User: The target is a NIPSNAP domain-containing protein from an unclassified Deinococcus.

Target sequence: MIVVRNIFQLHFGKAKEALPLLKEMAALSPEGSARILADVTGSFYTMVLEITVADMADLETQYRAEVGNPAWSPLYARFTPLVLAGSREIFRIVD

Starting nanobody, numbered sequentially along the chain: DVQLVESGGGSVQAGGSLRLSCAASGRTSGIDLMAWFRQAPGKEREFVVAIVTINGIPSYADSVKGRFTISVDNAKDTVYLQMNSLKPEDTAVYYCAAVRGWFGGSSFRPYWGLGTQVTVSS

A model of the two together, with the target as the first chain:
């Protein structure tokens, strides 16, 4: 299993606008595979979309299914202008 | 590292048509979404249409459904917006945007064109 963290630094004051869009995008993922984290400490206006999948091949399969959903592109197109910067971190779950 | 150049804007009477183009150049690999936004004076920039470049699936704002059609020419890295049955409320600066895919890059910031003016008179 791997955990993918999409880390978004939002423009100042944009969290109220960004959060509903990010929630709708997370809802397009398989049930139970996604969650949203926000900063408690560290850089203000940080949101994380965390996705758990089996491996890198399944990640690509899930991405292709998501972009095939007509609901995805309007959400993504409206969300990304609110993002100042982003990064992606991928971890293997060690059992 | 991506540059977007819009063209095809202009003035038309209500009920008329225009065709916008957005040519992408530079480091275009990994761009999975192209979109059009518009901004009327004193208003927020609003979503018009997007197309997923890897599968050609478009999504339209409700205000333009049935009147606007987006298409992509991947060989030329160009998207087109055919705007039919234009209304005065379509008057705006139209901006092209390009976004790298969710997993194709390290930045989620969109690339923007400079915009092209569309004016629809009654």
């Amino acid at each position: 299993m791997i955990v993918v963290r999409n880390i978004f630094q939002l423009h100042f004051g944009k969290a109220k606008e960004a959060l509903p869009l990010l929630k709708e995008m997370a809802a397009l993922s398989p049930e139970g595979s996604a969650r949203i984290l926000a900063d408690v400490t560290g850089s203000f206006y940080t949101m994380v979309l965390e996705i758990t999948v089996a491996d890198m091949a399944d990640l690509e399969t899930q991405y292709r299914a998501e972009v095939g959903n007509p609901a995805w592109s309007p959400l993504y197109a409206r969300f990304t202008p609110l993002v100042l910067a982003g990064s992606r971190e991928i971890f293997r779950i060690v059992d | 590292d991506v540059q977007l150049v819009e063209s095809g804007g202009g003035s038309v009477q209500a009920g008329g048509s225009l065709r916008l183009s957005c040519a992408a150049s530079g480091r275009t690999s990994g761009i999975d979404l192209m979109a059009w936004f518009r901004q009327a004076p004193g208003k927020e920039r609003e979503f018009v249409v997007a197309i997923v470049t890897i599968n050609g699936i478009p999504s339209y704002a409700d205000s333009v459904k049935g009147r606007f059609t987006i298409s992509v020419d991947n060989a030329k890295d160009t998207v087109y917006l055919q705007m039919n049955s234009l209304k005065p409320e379509d008057t705006a600066v139209y901006y092209c945007a390009a976004v790298r895919g969710w997993f194709g890059g390290s930045s989620f910031r969109p690339y923007w064109g400079l915009g092209t003016q569309v004016t629809v008179s009654s």

Model: All structures here, and all verdicts on whether a change strengthens, weakens or preserves binding, are computed rather than measured.

User: What do the binder changes Leu33Phe, Phe103Glu and Gly104Asp do together? Leu33 in CDR1 rests on target Ser73, Tyr76 and Ala77. In CDR3, Phe103 meets target Leu59 and Tyr63, while Gly104 has no steady partner.

Model: They are predicted to be very harmful. No reliable pose emerges. Putting charge against a hydrophobic patch may hurt, but no change is isolated.

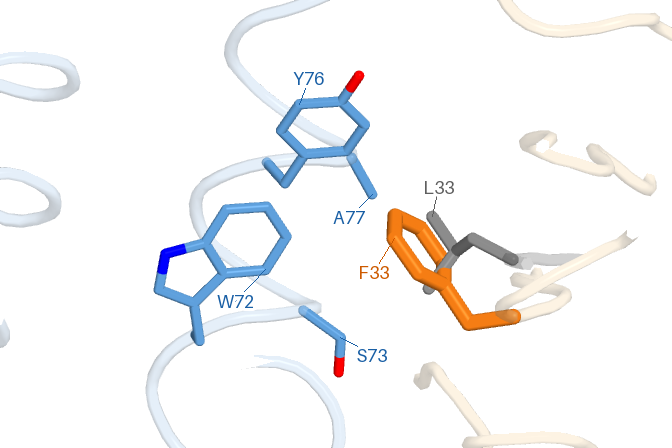
Leu33Phe near target Ser73, Tyr76 and Ala77, with the old side chain gray, the new one orange and target residues blue. Here and below, any dashes link polar atoms that lie close in one sampled model; the text goes by what most predictions agree on, which may be fewer bonds.

User: What about Leu33Met, Ile57Leu and Phe108Leu? Ile57 in CDR2 touches target Gly68, and Phe108 in CDR3 lies on target Phe8 and Gly86.

Model: Predicted affinity is lower. Met33 adds target Trp72, Leu57 shifts to target Pro70, and Leu108 keeps the old partners. These contacts don't explain the loss.

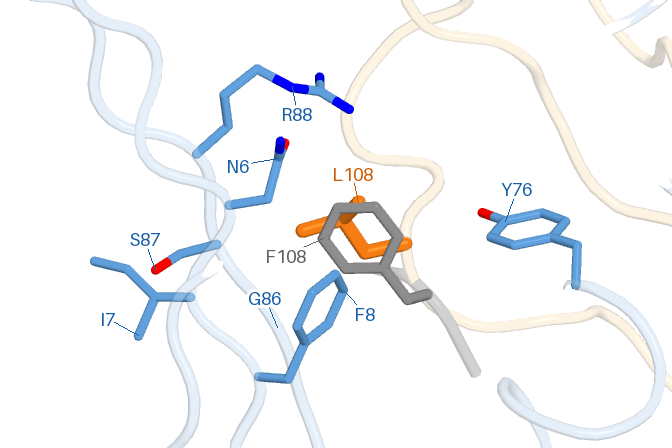
Phe108Leu near target Phe8 and Gly86.

User: And Ala50Leu in CDR2, where the alanine only grazes target Ser73?

Model: It comes out far behind in the prediction, without a dependable binding mode. Leucine is probably too large for the gap beside this target helix.

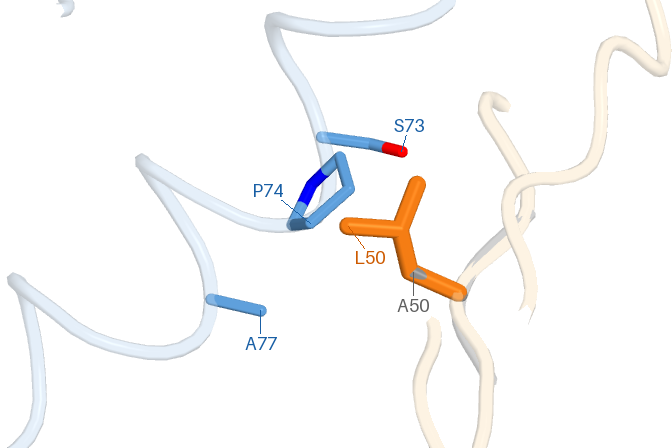
Ala50Leu overlaid on the earlier pose, near target Ser73, Pro74 and Ala77.

User: Take Asn55Arg, Ser59Asn and Ser106Leu. Asn55 brushes target Val67 and Gly68, and Ser106 brushes target Gly86 and Ser87. Ser59 in CDR2 hydrogen-bonds to target Ser73 and the Pro70 backbone, and touches Pro74.

Model: Predicted affinity falls sharply, and the binder's placement becomes uncertain. Disturbing Ser59's hydrogen bonds is one possible cause.

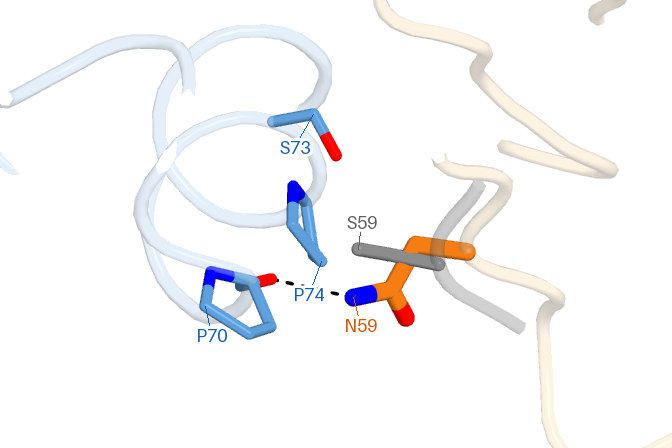
Ser59Asn near target Pro70, Ser73 and Pro74.

User: What if that hydrogen-bonding serine alone changes, as Ser59Ile?

Model: The variant is predicted to bind much worse and has no settled pose. Isoleucine adds bulk and lacks a hydroxyl, suggesting that this spot needs a small hydrogen-bond donor.

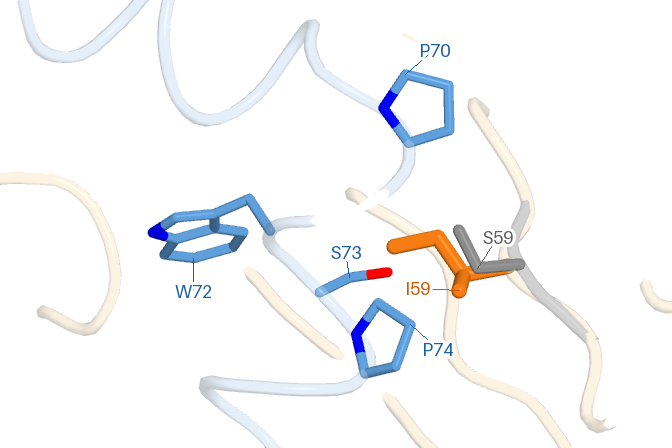
Ser59Ile overlaid on the earlier pose, near target Pro70, Ser73 and Pro74.

User: How does Trp102Leu fare? This CDR3 tryptophan contacts target Phe8, Met25, Leu49, Tyr63 and Tyr76, and its backbone hydrogen-bonds to target Arg88.

Model: Predicted affinity rises, making this the running best. Leu102 keeps the backbone bond and nestles against target Leu59, Tyr63 and Arg88. Binder Phe103 gains target Glu60, and Phe108 gains target Asn6. A smaller hydrophobic side chain may let the loop seat better.

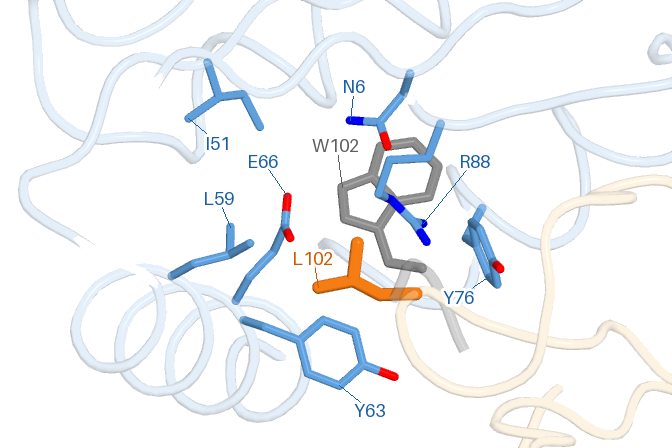
Trp102Leu near target Leu59, Tyr63 and Arg88.

User: On that background, what about Asp32Glu, Ser106Met and Arg109Tyr? Asp32 in CDR1 hydrogen-bonds to target Tyr63, Ser106 touches target Ser87, and Arg109 skims target Thr80, Val83 and Leu84.

Model: The combination is predicted to be very harmful. With no trustworthy pose, the cause stays unclear, though the longer glutamate might misplace the hydrogen bond.

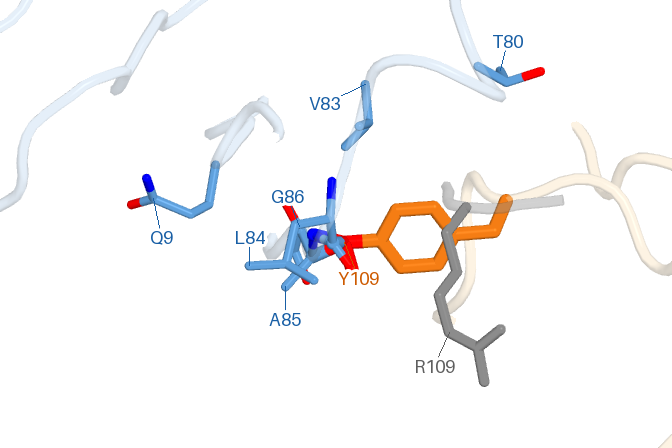
Arg109Tyr near target Thr80, Val83 and Leu84.

User: And Pro110Ser? That CDR3 proline sits against target Thr80 and Pro81.

Model: Predicted affinity is much lower. Ser110 hydrogen-bonds to the target's Val83 backbone, but binder Leu102 leaves target Leu59 and Tyr63, and binder Arg100 loses its backbone bond to target Tyr76. The rigid proline probably shapes the whole loop.

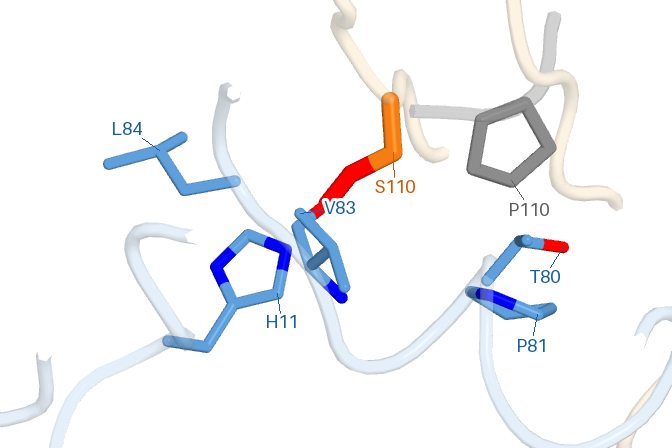
Pro110Ser near target Thr80, Pro81 and Val83.

User: What does Asp32Ala do, given the aspartate's bond to target Tyr63?

Model: It comes out behind in the prediction. Alanine only brushes target Tyr63 and Trp72, and binder Asn55 loses its bond to the target's Val67 backbone. A well-placed acceptor for the tyrosine hydroxyl seems useful.

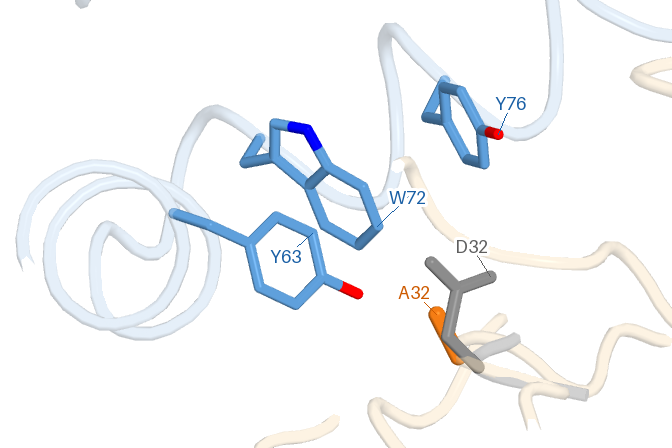
Asp32Ala near target Tyr63 and Trp72.

User: Consider Val52Leu in CDR2, where valine contacts target Val67 and Trp72.

Model: Predicted affinity drops steeply, and no convincing complex forms. Leucine is also hydrophobic, so its greater length or different branching is the likely problem.

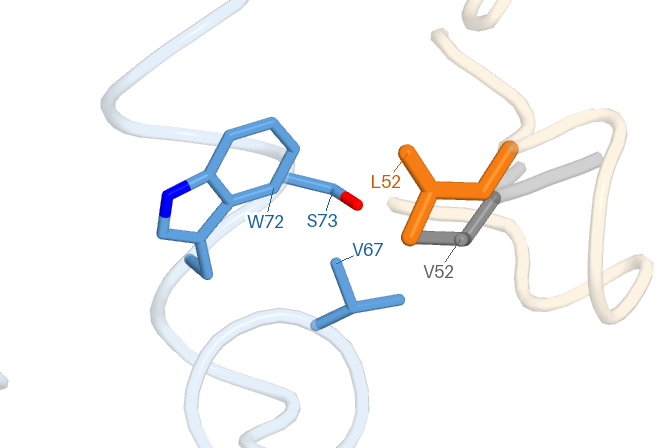
Val52Leu near target Val67 and Trp72.

User: What about Phe103Tyr? The ring currently lies against target Glu60 and Tyr63.

Model: It is predicted to be helpful and joins Leu102 in the running best. Tyr103 retains only the Glu60 contact. A hydroxyl may suit these partly polar surroundings, but the contacts don't explain the gain.

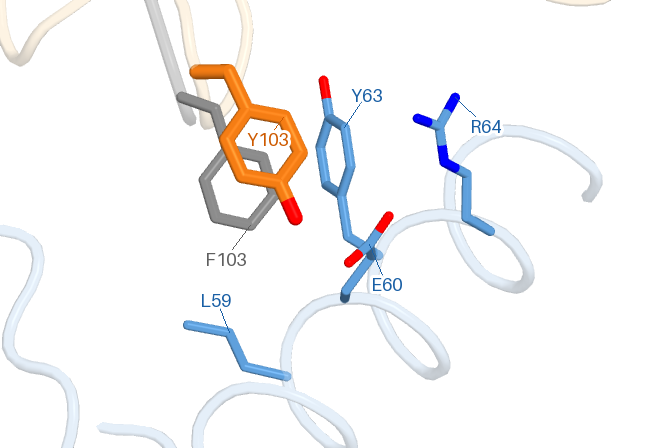
Phe103Tyr near target Leu59, Glu60 and Tyr63.

User: And Phe108Leu by itself? Phe108 now covers target Asn6, Phe8, Gly86, Ser87 and Arg88.

Model: This variant is predicted to bind far worse. Leucine reaches only Phe8, and binder Ser106 loses target Ser87. A flat ring probably covers these target strands better than a branched chain.

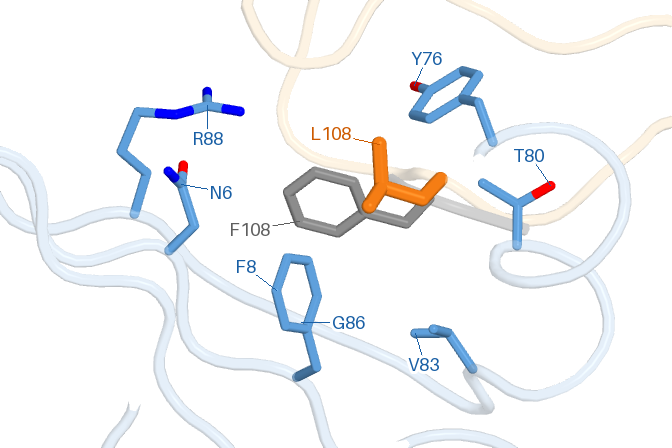
Phe108Leu near target Asn6, Phe8, Gly86 and Arg88.

User: How about replacing the same ring through Phe108Arg?

Model: Predicted affinity falls a long way. Arg108 touches target Phe8 and Gly86 but brings positive charge close to target Arg88, which loses its bond to the binder's Gly105 backbone. Repulsion probably compounds the loss of the ring.

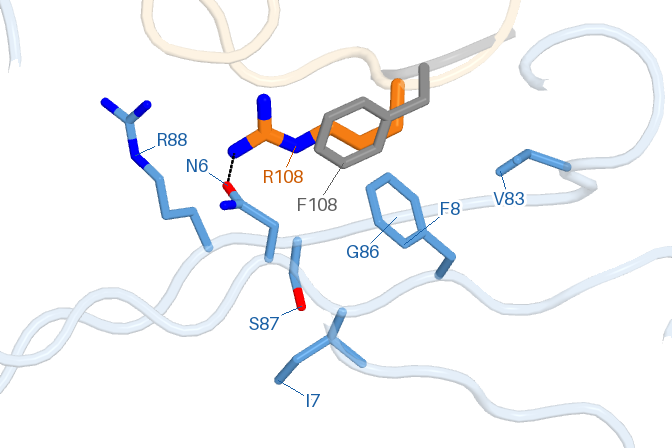
Phe108Arg near target Phe8, Gly86 and Arg88.

User: Now take Leu33Ala, Ser106Asp and Pro110Ser. Leu33 contacts target Trp72, Ser73, Tyr76 and Ala77, Ser106 meets target Ser87 and Arg88, and Pro110 meets target Thr80 and Pro81.

Model: They come out far behind in the prediction. The pose shifts, Ala33 merely grazes Tyr76, Asp106 has no steady partner, and Ser110 again bonds to the target's Val83 backbone. Pro110Ser is very harmful alone in the predictions, so it might account for this.

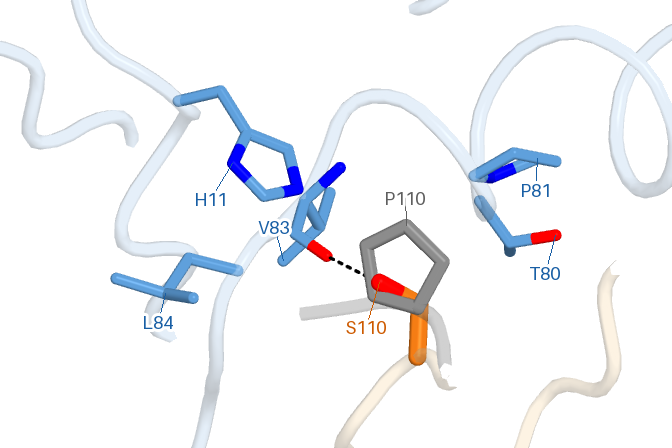
Pro110Ser near target Thr80, Pro81 and Val83, with the old binder overlaid on the new pose.

User: What does Val52Trp do at the spot beside target Val67 and Trp72?

Model: It is predicted to be very harmful. Trp52 adds target Ser73 and Tyr76 and bonds to the Val67 backbone, but binder Ile54 and Asn55 lose their hold on Val67. As with leucine, extra bulk probably disturbs the fit.

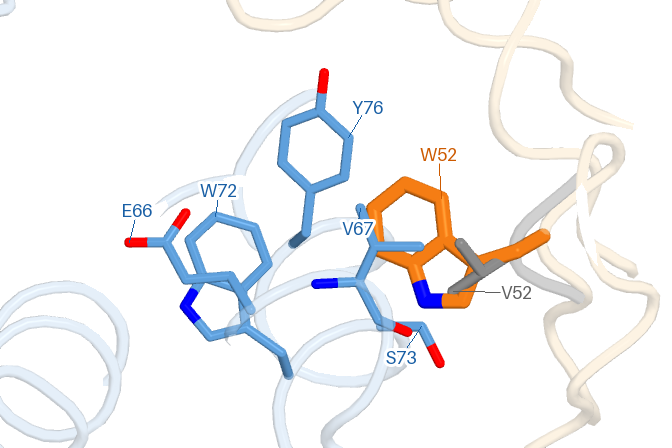
Val52Trp near target Val67, Trp72, Ser73 and Tyr76.

User: And Ala50Val with Gly104Ser and Ser107Asn? Ala50 touches target Ser73, while the two CDR3 residues have no steady partners.

Model: Predicted affinity is higher, and all three enter the running best. Val50 contacts target Ser73, Pro74 and Ala77, whereas Ser104 and Asn107 remain unengaged. Binder Tyr103 gains a hydrogen bond to target Asn6, though binder Leu33 and Val52 lose target Trp72. Valine may fill a gap too tight for leucine, but the other changes could reshape CDR3, so credit can't be assigned.

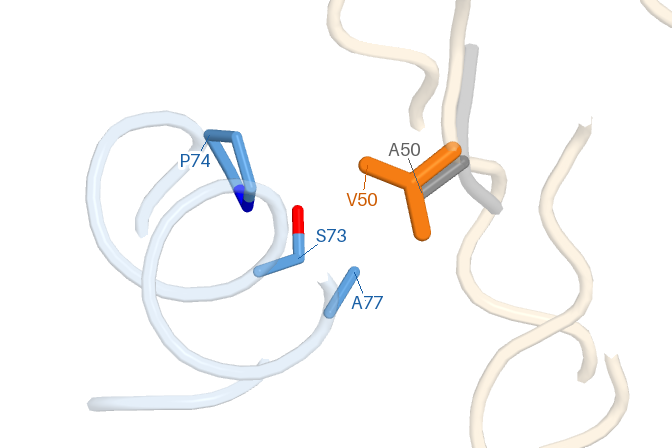
Ala50Val near target Ser73, Pro74 and Ala77.

User: What about Phe108Asn, with the ring now on target Phe8, Val83 and Gly86?

Model: The variant is predicted to bind worse. Asn108 keeps Phe8 and hydrogen-bonds to target Tyr76, and binder Glu44 forms a salt bridge with target Lys14. These gains apparently don't replace the ring's broad contact.

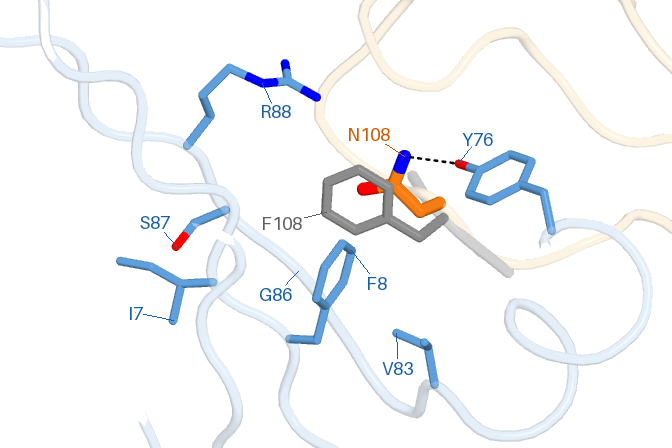
Phe108Asn near target Phe8, Tyr76, Val83 and Gly86.

User: And Gly101Asn? This CDR3 glycine only skims target Tyr63 and Tyr76.

Model: Predicted affinity is far lower. Asn101 finds no steady partner, binder Leu33 loses target Ser73 and Ala77, and Val52 loses target Val67. The loop may need glycine's small size or backbone freedom.

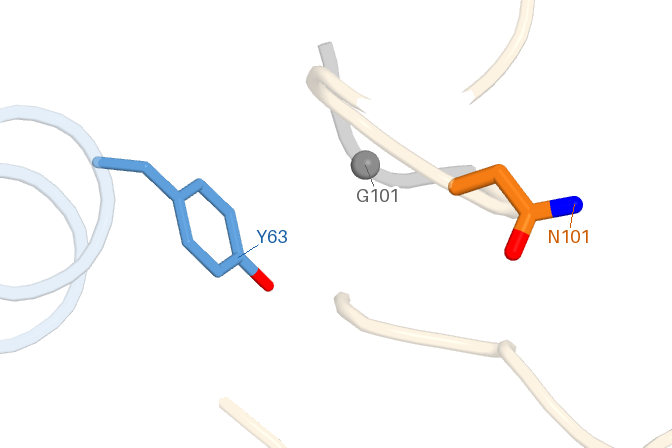
Gly101Asn near target Tyr63.

User: Which design is best overall?

Model: The one carrying Ala50Val, Trp102Leu, Phe103Tyr, Gly104Ser and Ser107Asn. It is predicted to bind far better than the start, with a confidently modelled interface.

Its sequence: DVQLVESGGGSVQAGGSLRLSCAASGRTSGIDLMAWFRQAPGKEREFVVVIVTINGIPSYADSVKGRFTISVDNAKDTVYLQMNSLKPEDTAVYYCAAVRGLYSGSNFRPYWGLGTQVTVSS

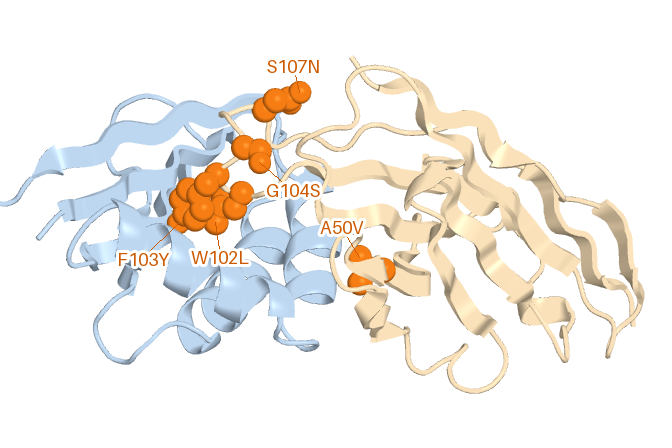
The final complex, with the target pale blue, the binder pale orange and side chains that differ from the start as orange spheres.

User: What does this target want from a binder?

Model: Along the target's helical surface from Val67 to Ala77, the predictions favor compact binder side chains: hydrophobic Val52, Ser59 bonding to the target's Pro70 backbone, and, less certainly, Leu33 and Val50. Binder Asp32 supplies an acceptor for target Tyr63.

In CDR3, they favor leucine over tryptophan at 102, against target Phe8, Tyr63 and Tyr76, and tyrosine at 103, near target Asn6 and Leu59. Binder Phe108 provides an aromatic face for target Phe8 and Gly86, while Gly101 and Pro110 probably maintain the loop's shape.

They disfavor leucine at binder position 50, added bulk at 52 or 59, positive charge at 108 beside target Arg88, and trading the Phe108 or Pro110 ring for a new hydrogen bond.